A valine in a greasy stretch of strand lay at the heart of this site on dynein light chain from Heterotrichida, and two loops of a nanobody started out resting on it. Every structure and every effect on binding described here came from a prediction model, with no laboratory test behind it.

The target: MSGVKLLVVDMEEQVQQYAIQSVTNAFESNRSERDIAANIKRDFDQKYDKVWNVVVGRDFGSHVVYQTKQYIFLSYNENTYILIWKSN

The starting nanobody: QVQLVESGGGLVQAGGSLRLSCAASGITDLLLYMGWYRQAPGKERELVAGIMVGSGSTYYADSVKGRFTISRDNAKNTVYLQMNSLKPEDTAVYYCAATPPYRPTKRYWGQGTQVTVSS

This is the structural model for those sequences.
Amino acid sequence: MSGVKLLVVDMEEQVQQYAIQSVTNAFESNRSERDIAANIKRDFDQKYDKVWNVVVGRDFGSHVVYQTKQYIFLSYNENTYILIWKSN
Amino acid sequence: QVQLVESGGGLVQAGGSLRLSCAASGITDLLLYMGWYRQAPGKERELVAGIMVGSGSTYYADSVKGRFTISRDNAKNTVYLQMNSLKPEDTAVYYCAATPPYRPTKRYWGQGTQVTVSS
Repeated sequence: MSGVKLLVVDMEEQVQQYAIQSVTNAFESNRSERDIAANIKRDFDQKYDKVWNVVVGRDFGSHVVYQTKQYIFLSYNENTYILIWKSN
Repeated sequence: QVQLVESGGGLVQAGGSLRLSCAASGITDLLLYMGWYRQAPGKERELVAGIMVGSGSTYYADSVKGRFTISRDNAKNTVYLQMNSLKPEDTAVYYCAATPPYRPTKRYWGQGTQVTVSS
């Protein structure tokens, strides 16, 4: 919520809200980008059907295959980006 | 590079309609998503509506559902935002943005177009 902005959304509303909460919680833990990504992935894999993937970084390329309605791209504090998607 | 040019903004009375256009030029076959964002004075920029270029899947913010419609003209690489039943709280600068699939952190932005809704 605070500090999180939606950038690309192909995701149902309840799942969008969960993503915002999960990202916020992960960044508040003051962890590395790797640990932030792992926490978000764990949250999604536990809450929803597997398999979810998460990338966290300041700038990155990507080339992914995702299921329709299972892709969201967000920023945290305008300088760190989070990509969440479901493969399979 | 992708260049985005917005048009269609203006002054309108509450209850009225406007149609925004965003024409994309340059290397446009590498776009994942096109969207409309708005920024009111003193507020942060927010995503209002978006469309996945490949699938046509759309997103709308709750505040505009049922009133705004995003569409895309594939032949012209242009997205539109039809804004109906406008309210004073819709007053903002509206920006078009395009997201490339292989570098989503490097989004392209238009210059913005002002929409002002008088009561």

Residues are numbered straight along each chain, without an antibody numbering scheme. That valine was the target's V8, in a strand running from K5 to D10. The binder lay against the strand with its framework and all three CDR loops, while CDR3 also reached the target's D59 to H63 loop and the nearby rings of F73 and Y81. A script chose the mutations, making each mutant from the best design so far.

The first mutant combined Y33T and S57E. The binder's Y33, in CDR1, had rested on the target's V8, and S57, in CDR2, had hydrogen bonded to the target's D10 and K69. With these mutations, the binder was predicted to bind far less tightly. The model could not place it reliably, so there were no new contacts to read. Threonine may have covered too little of V8, or glutamate may have been repelled by D10.

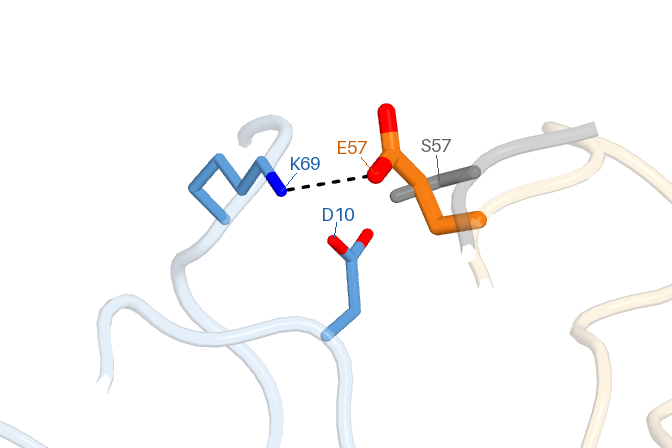
S57E beside the target's D10 and K69, with the old side chain in gray, the new one in orange and target residues in blue. Dashes in these pictures mark polar contacts in a single prediction; the text follows the consensus of the predictions, so the two can differ.

T99F enlarged a CDR3 residue that also touched the target's V8. It yielded a binder expected to grip about as firmly as the starting design, and it was not kept. The ring reached the target's L7 as well as V8. Elsewhere, the backbone of the binder's T58 gained a hydrogen bond to the target's K69, while that of P101 lost one to the target's S62, so gains and losses may have cancelled.

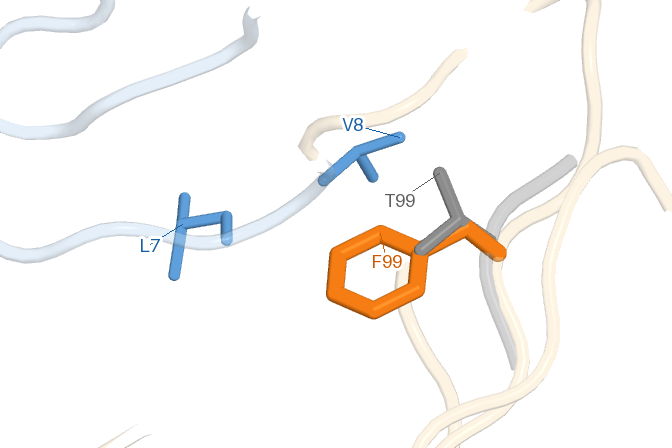
T99F with the target's L7 and V8.

Y33L and Y102L swapped two binder tyrosines for leucine. Y33 had covered the target's V8, while Y102, in CDR3, had leaned on the target's H63 and made a backbone-to-backbone hydrogen bond with S62. The model estimated that the pair greatly diminished binding. No trustworthy pose emerged, and this mutant alone could not say which tyrosine was missed.

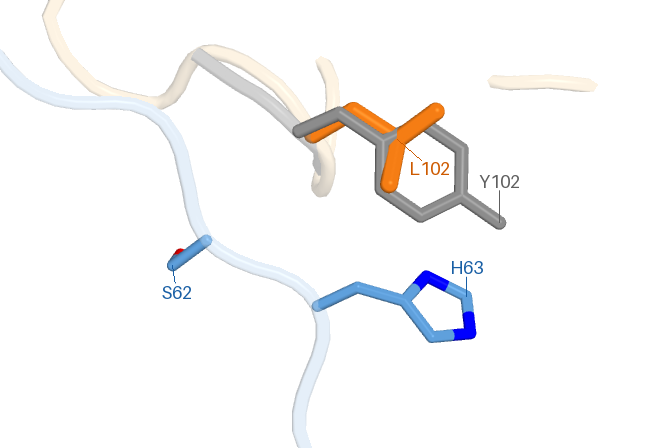
Y102L near the target's S62 and H63.

Next came L32P and R107N. The binder's L32, in CDR1, had touched the target's Y71, and R107, in CDR3, had lain against the target's L7. When assessed, this mutant underperformed the starting design in the prediction, and its position on the target was uncertain. Proline could have bent CDR1, and asparagine lacks the long carbon stem that lets arginine lie along a leucine.

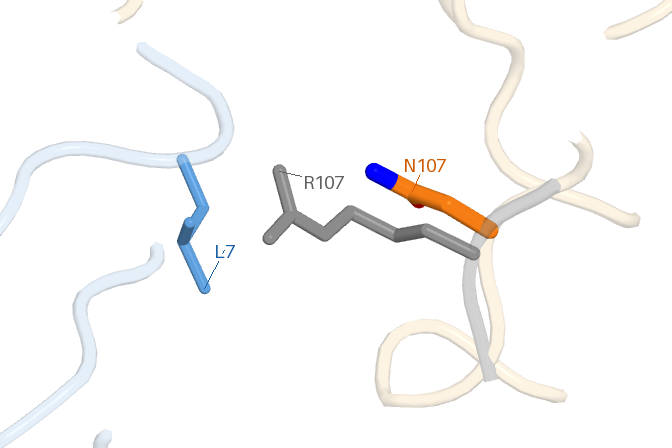
R107N next to the target's L7.

Y33Q and M52I changed the binder's tyrosine over V8 and a CDR2 methionine that touched the target's D10 and Y66. Edited this way, the binder was expected to bind about as strongly as before, and neither mutation was kept. Q33 still touched V8 and added hydrogen bonds to the target's backbone at L7 and V9, and the binder's L32 now met V8 too. I52 kept D10 but lost Y66. An amide suits the exposed backbone of a strand, which may have made up for the missing ring.

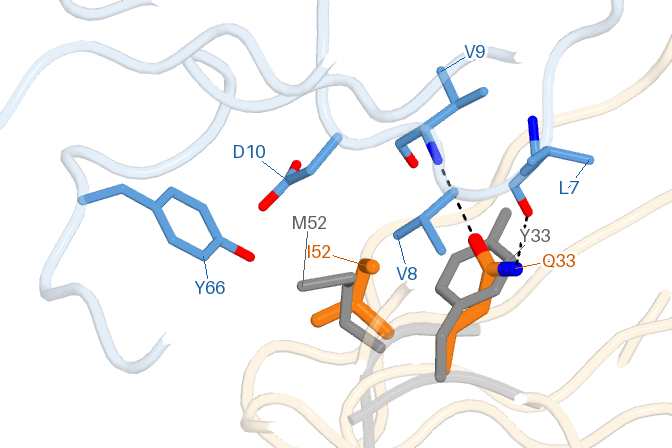
Y33Q and M52I with the target's L7, V8, V9, D10 and Y66.

M52W, on its own, put a tryptophan where the binder's methionine had met the target's D10 and Y66. With it, the binder appeared in the model to bind less tightly. No dependable pose came back, but a large, rigid side chain plausibly failed to fit a space that had accepted methionine and isoleucine.

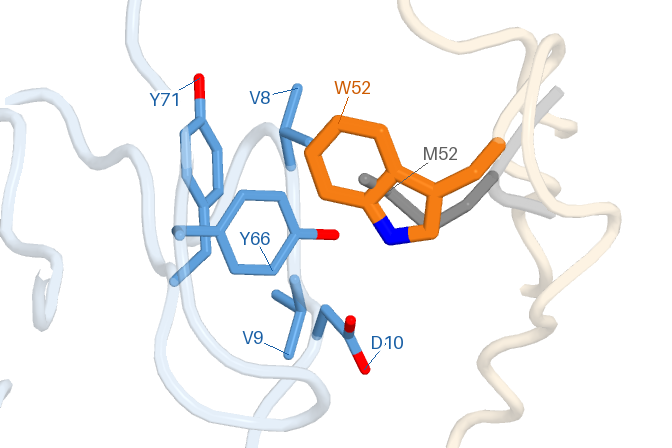
M52W among the target's V8, V9, D10, Y66 and Y71.

P104Y replaced a CDR3 proline that sat against the target's F73. It yielded a binder predicted to grip less firmly than the starting design. The model did not settle on a complex. Tyrosine may have been too bulky for this spot, or its hydroxyl may have found no partner on the greasy surface.

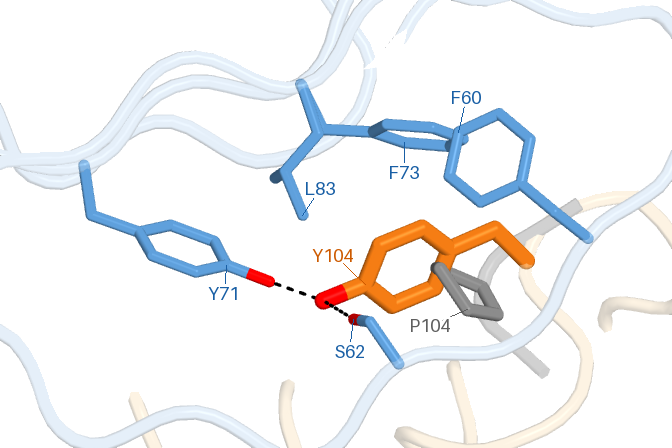
P104Y with the target's F60, S62, Y71, F73 and L83.

Y33F and Y59D altered the binder's tyrosine over V8 and a CDR2 tyrosine spread across the target's L6, V9 and Q16. The model estimated that together they diminished binding, and it left the pose unresolved. Y33F removed only a hydroxyl, whereas Y59D put a negative charge beside hydrophobic residues and near the target's acidic D10. That made aspartate the likelier culprit, though it was not tested alone.

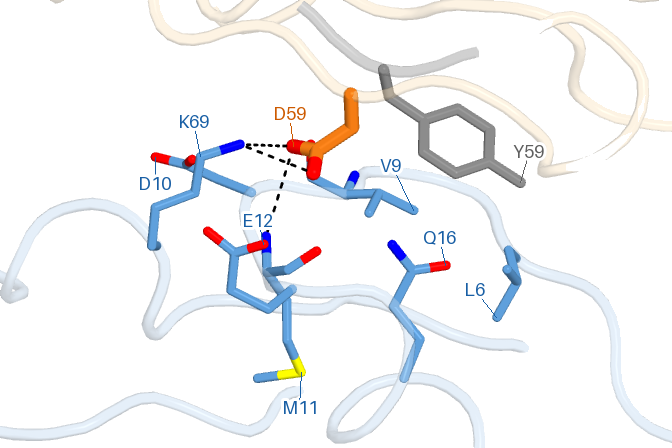
Y59D amid the target's L6, V9, D10, Q16 and K69.

T99L and P104A both fell in CDR3, where threonine had touched the target's V8 and proline its F73. On assessment, this mutant was predicted to underperform the starting design. With no reliable pose, the cause stayed open. Alanine offered F73 little surface and would have loosened the loop, while leucine may have been the wrong shape beside V8.

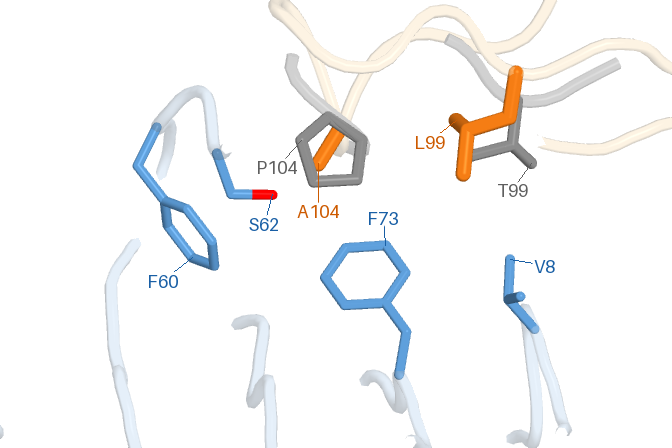
P104A and T99L with the target's V8, F60, S62 and F73.

S57G and T99I changed the binder's serine that hydrogen bonded to the target's D10 and K69, along with its threonine on V8. So edited, the binder was expected to bind less strongly, and it could not be positioned with any certainty. Glycine has no hydroxyl to make those hydrogen bonds, a plausible cost, although isoleucine may have contributed.

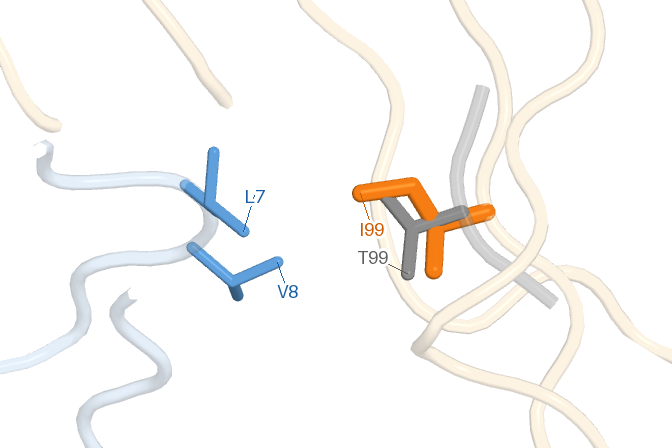
T99I beside the target's L7 and V8.

M52G and R107K involved the binder's methionine against the target's D10 and Y66 and its arginine along L7. With both, the binder appeared in the prediction to bind far less tightly. Again there was no credible pose. Lysine preserved the charge and much of the length of arginine, so suspicion fell mainly on the gap left by glycine.

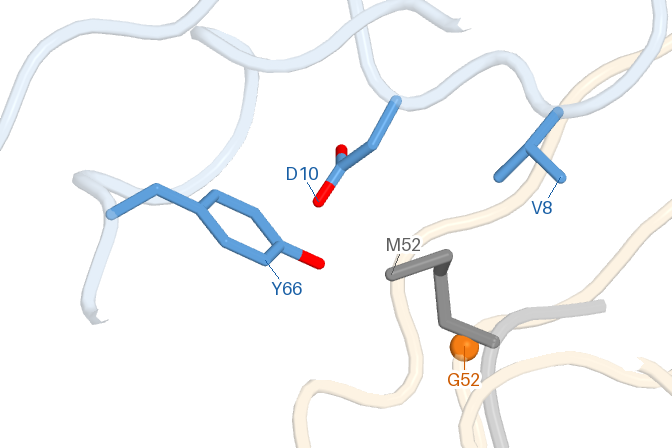
M52G with the target's V8, D10 and Y66.

Y59F and Y102R replaced the binder's tyrosine over the target's L6, V9 and Q16 and the one beside S62 and H63. They yielded a binder modelled to grip about as firmly as the starting design, which stayed in place. F59 held V9 and Q16 but let go of L6. R102 lost H63 yet kept the hydrogen bond to S62, which runs between backbones and needs no particular side chain.

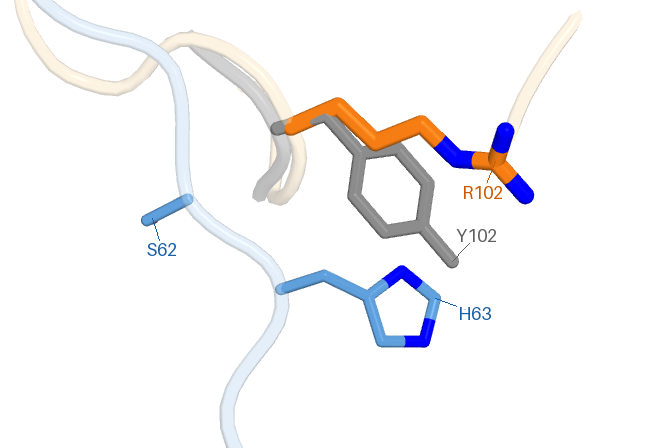
Y102R near the target's S62 and H63.

Y102L then returned alone, at the binder position that touched the target's H63 and bonded to S62. The model estimated that it left binding essentially unchanged, and it was not carried forward. Leucine preserved both interactions. This pointed to Y33L, alone or in combination, as the source of the large predicted loss when the two had been paired.

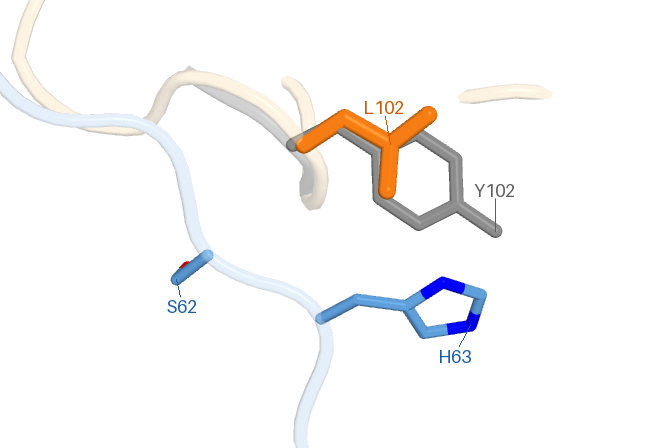
Y102L, as a single mutation, with the target's S62 and H63.

Y33F was next paired with P104L, changing the binder's contacts with the target's V8 and F73. When assessed, this mutant outperformed the starting design in the prediction and became the best design so far. F33 stayed on V8, while L104 touched F73 and reached on to the target's L83. The binder's L47 left the target's L6, and T105 no longer pressed against D59 and F60. Leucine may have filled a hydrophobic patch that proline only partly covered and tyrosine fitted poorly, but neither mutation was isolated.

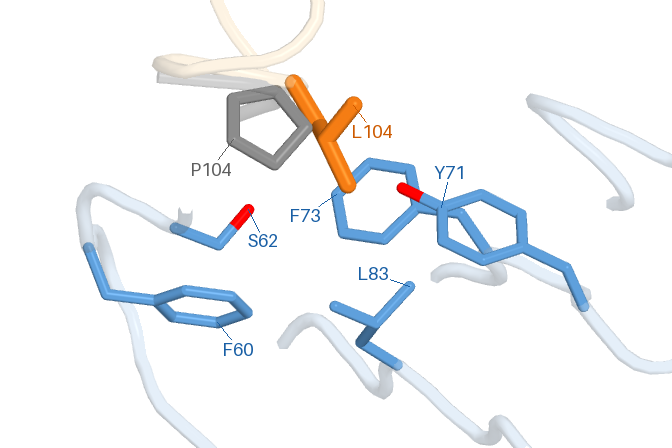
P104L among the target's F60, S62, Y71, F73 and L83.

L32I and M52R were made on that new background, where the binder's L32 touched the target's Y71 and M52 touched D10. With these edits, the binder was expected to bind far less strongly, and no convincing pose was found. Arginine might have seemed a natural partner for D10, but like tryptophan it may have been too large. Isoleucine's branching could also have disturbed CDR1.

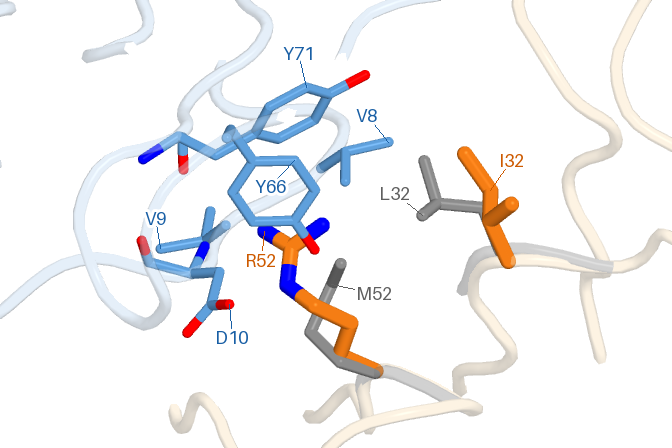
M52R and L32I laid onto the earlier design's pose, with the target's V8, V9, D10, Y66 and Y71.

Y59T shrank the binder's ring over the target's L6, V9 and Q16. With it, the binder appeared in the model to bind just about as tightly, and it was not kept. T59 touched V9 and hydrogen bonded to its backbone. The binder's F33 and L47 also reached V9, and its Y37 bonded to the backbone of L6, but the L32 contact with the target's Y71 and the K65 salt bridge to the target's E13 disappeared. The interface seemed to have traded one set of contacts for a comparable one.

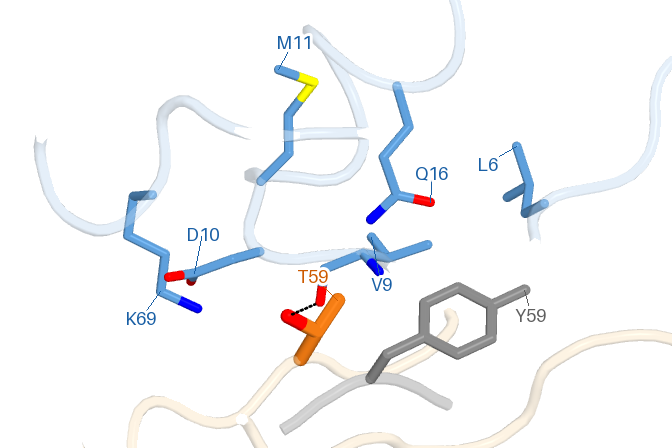
Y59T with the target's L6, V9, D10, Q16 and K69.

P101R changed a CDR3 proline that by now only grazed the target's S62. It yielded a binder predicted to grip more firmly, and this became the best design so far. The arginine likewise only brushed S62, but the binder's L47 regained the target's L6 and R107 regained L7. The benefit was probably indirect, perhaps because removing a proline let the loop settle differently.

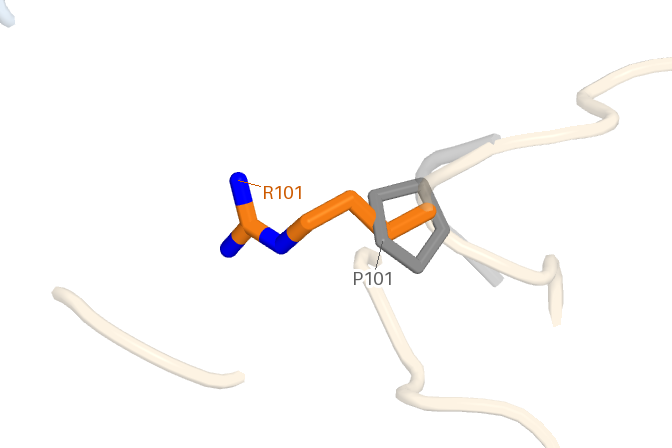
P101R, with no target residue close enough to be drawn.

S57I and Y102E replaced the binder's serine, hydrogen bonded to the target's D10, and its tyrosine beside S62 and H63. The model estimated that they diminished binding. I57 touched D10 and K69 but could not hydrogen bond through its side chain. E102 lost both S62 and H63 and merely skimmed the target's G61, and the binder's R103 came away from F60. Either mutation could have been responsible, with glutamate perhaps unwelcome near a loop carrying the acidic D59.

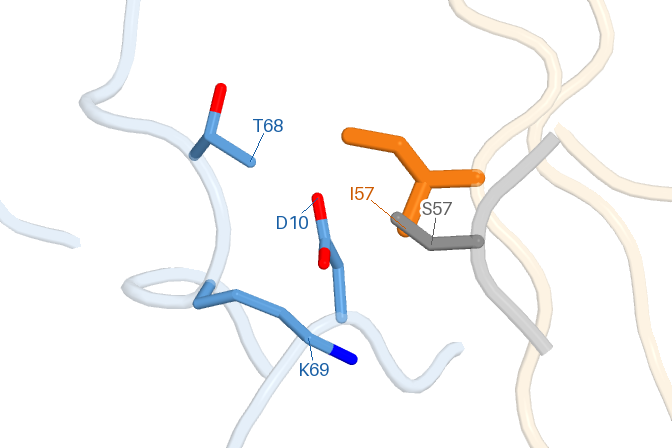
S57I beside the target's D10, T68 and K69.

D29S, in CDR1, and P100N, in CDR3, changed binder residues with no lasting contact with the target. On assessment, the mutant was predicted to outperform the best design so far, and both mutations were kept. Neither new residue made a steady contact either. The binder's F33 gained the target's V9, while Y37 lost its hydrogen bond to the backbone of L7, E44 stopped pressing on K5, and L47 left L6. These contacts did not explain the gain, which may have come from loop shape or charge.

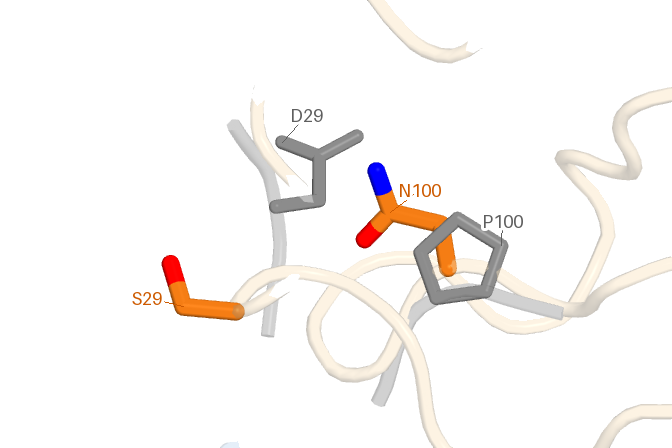
D29S and P100N, with the old binder laid onto the new pose and no target residue close enough to be drawn.

That mutant was the best design overall, carrying D29S, Y33F, P100N, P101R and P104L. It was predicted to bind far better than the starting nanobody, with a confidently modelled interface.

The final sequence: QVQLVESGGGLVQAGGSLRLSCAASGITSLLLFMGWYRQAPGKERELVAGIMVGSGSTYYADSVKGRFTISRDNAKNTVYLQMNSLKPEDTAVYYCAATNRYRLTKRYWGQGTQVTVSS

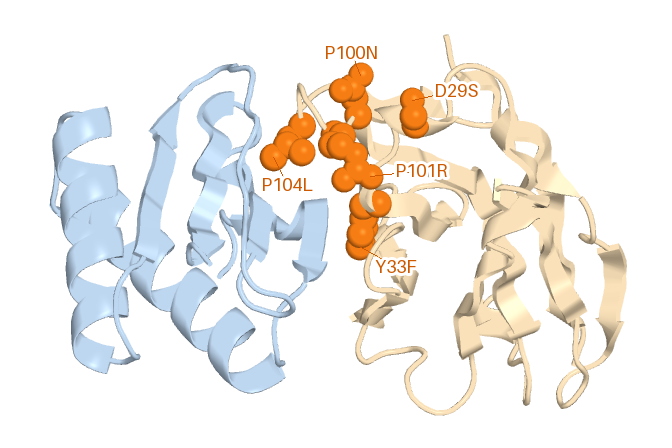
The final complex, with the target in pale blue, the binder in pale orange and the side chains that differ from the start as orange spheres.

The predictions favored a binder that covered the target's V8 and V9 with a ring at position 33, although a glutamine bonding to the strand's backbone was tolerated. They favored a medium-sized hydrophobic residue at 52 beside D10, and leucine at 104 against F73 and L83. Polar anchors completed the interface: the binder's S57 to the target's D10, R103 and T105 to D59, the backbone of 102 to S62, and salt bridges from E44 to K5 and K65 to E13. Binder positions 59 and 102 accepted varied side chains, and replacing the prolines at 100 and 101 went with better predicted binding despite little direct contact.

The predictions argued against tryptophan at 52 and tyrosine at 104. With less certainty, since these came in pairs, they also disfavored threonine or leucine at 33, glycine or arginine at 52, losing the serine at 57, and acidic side chains at 57, 59 or 102.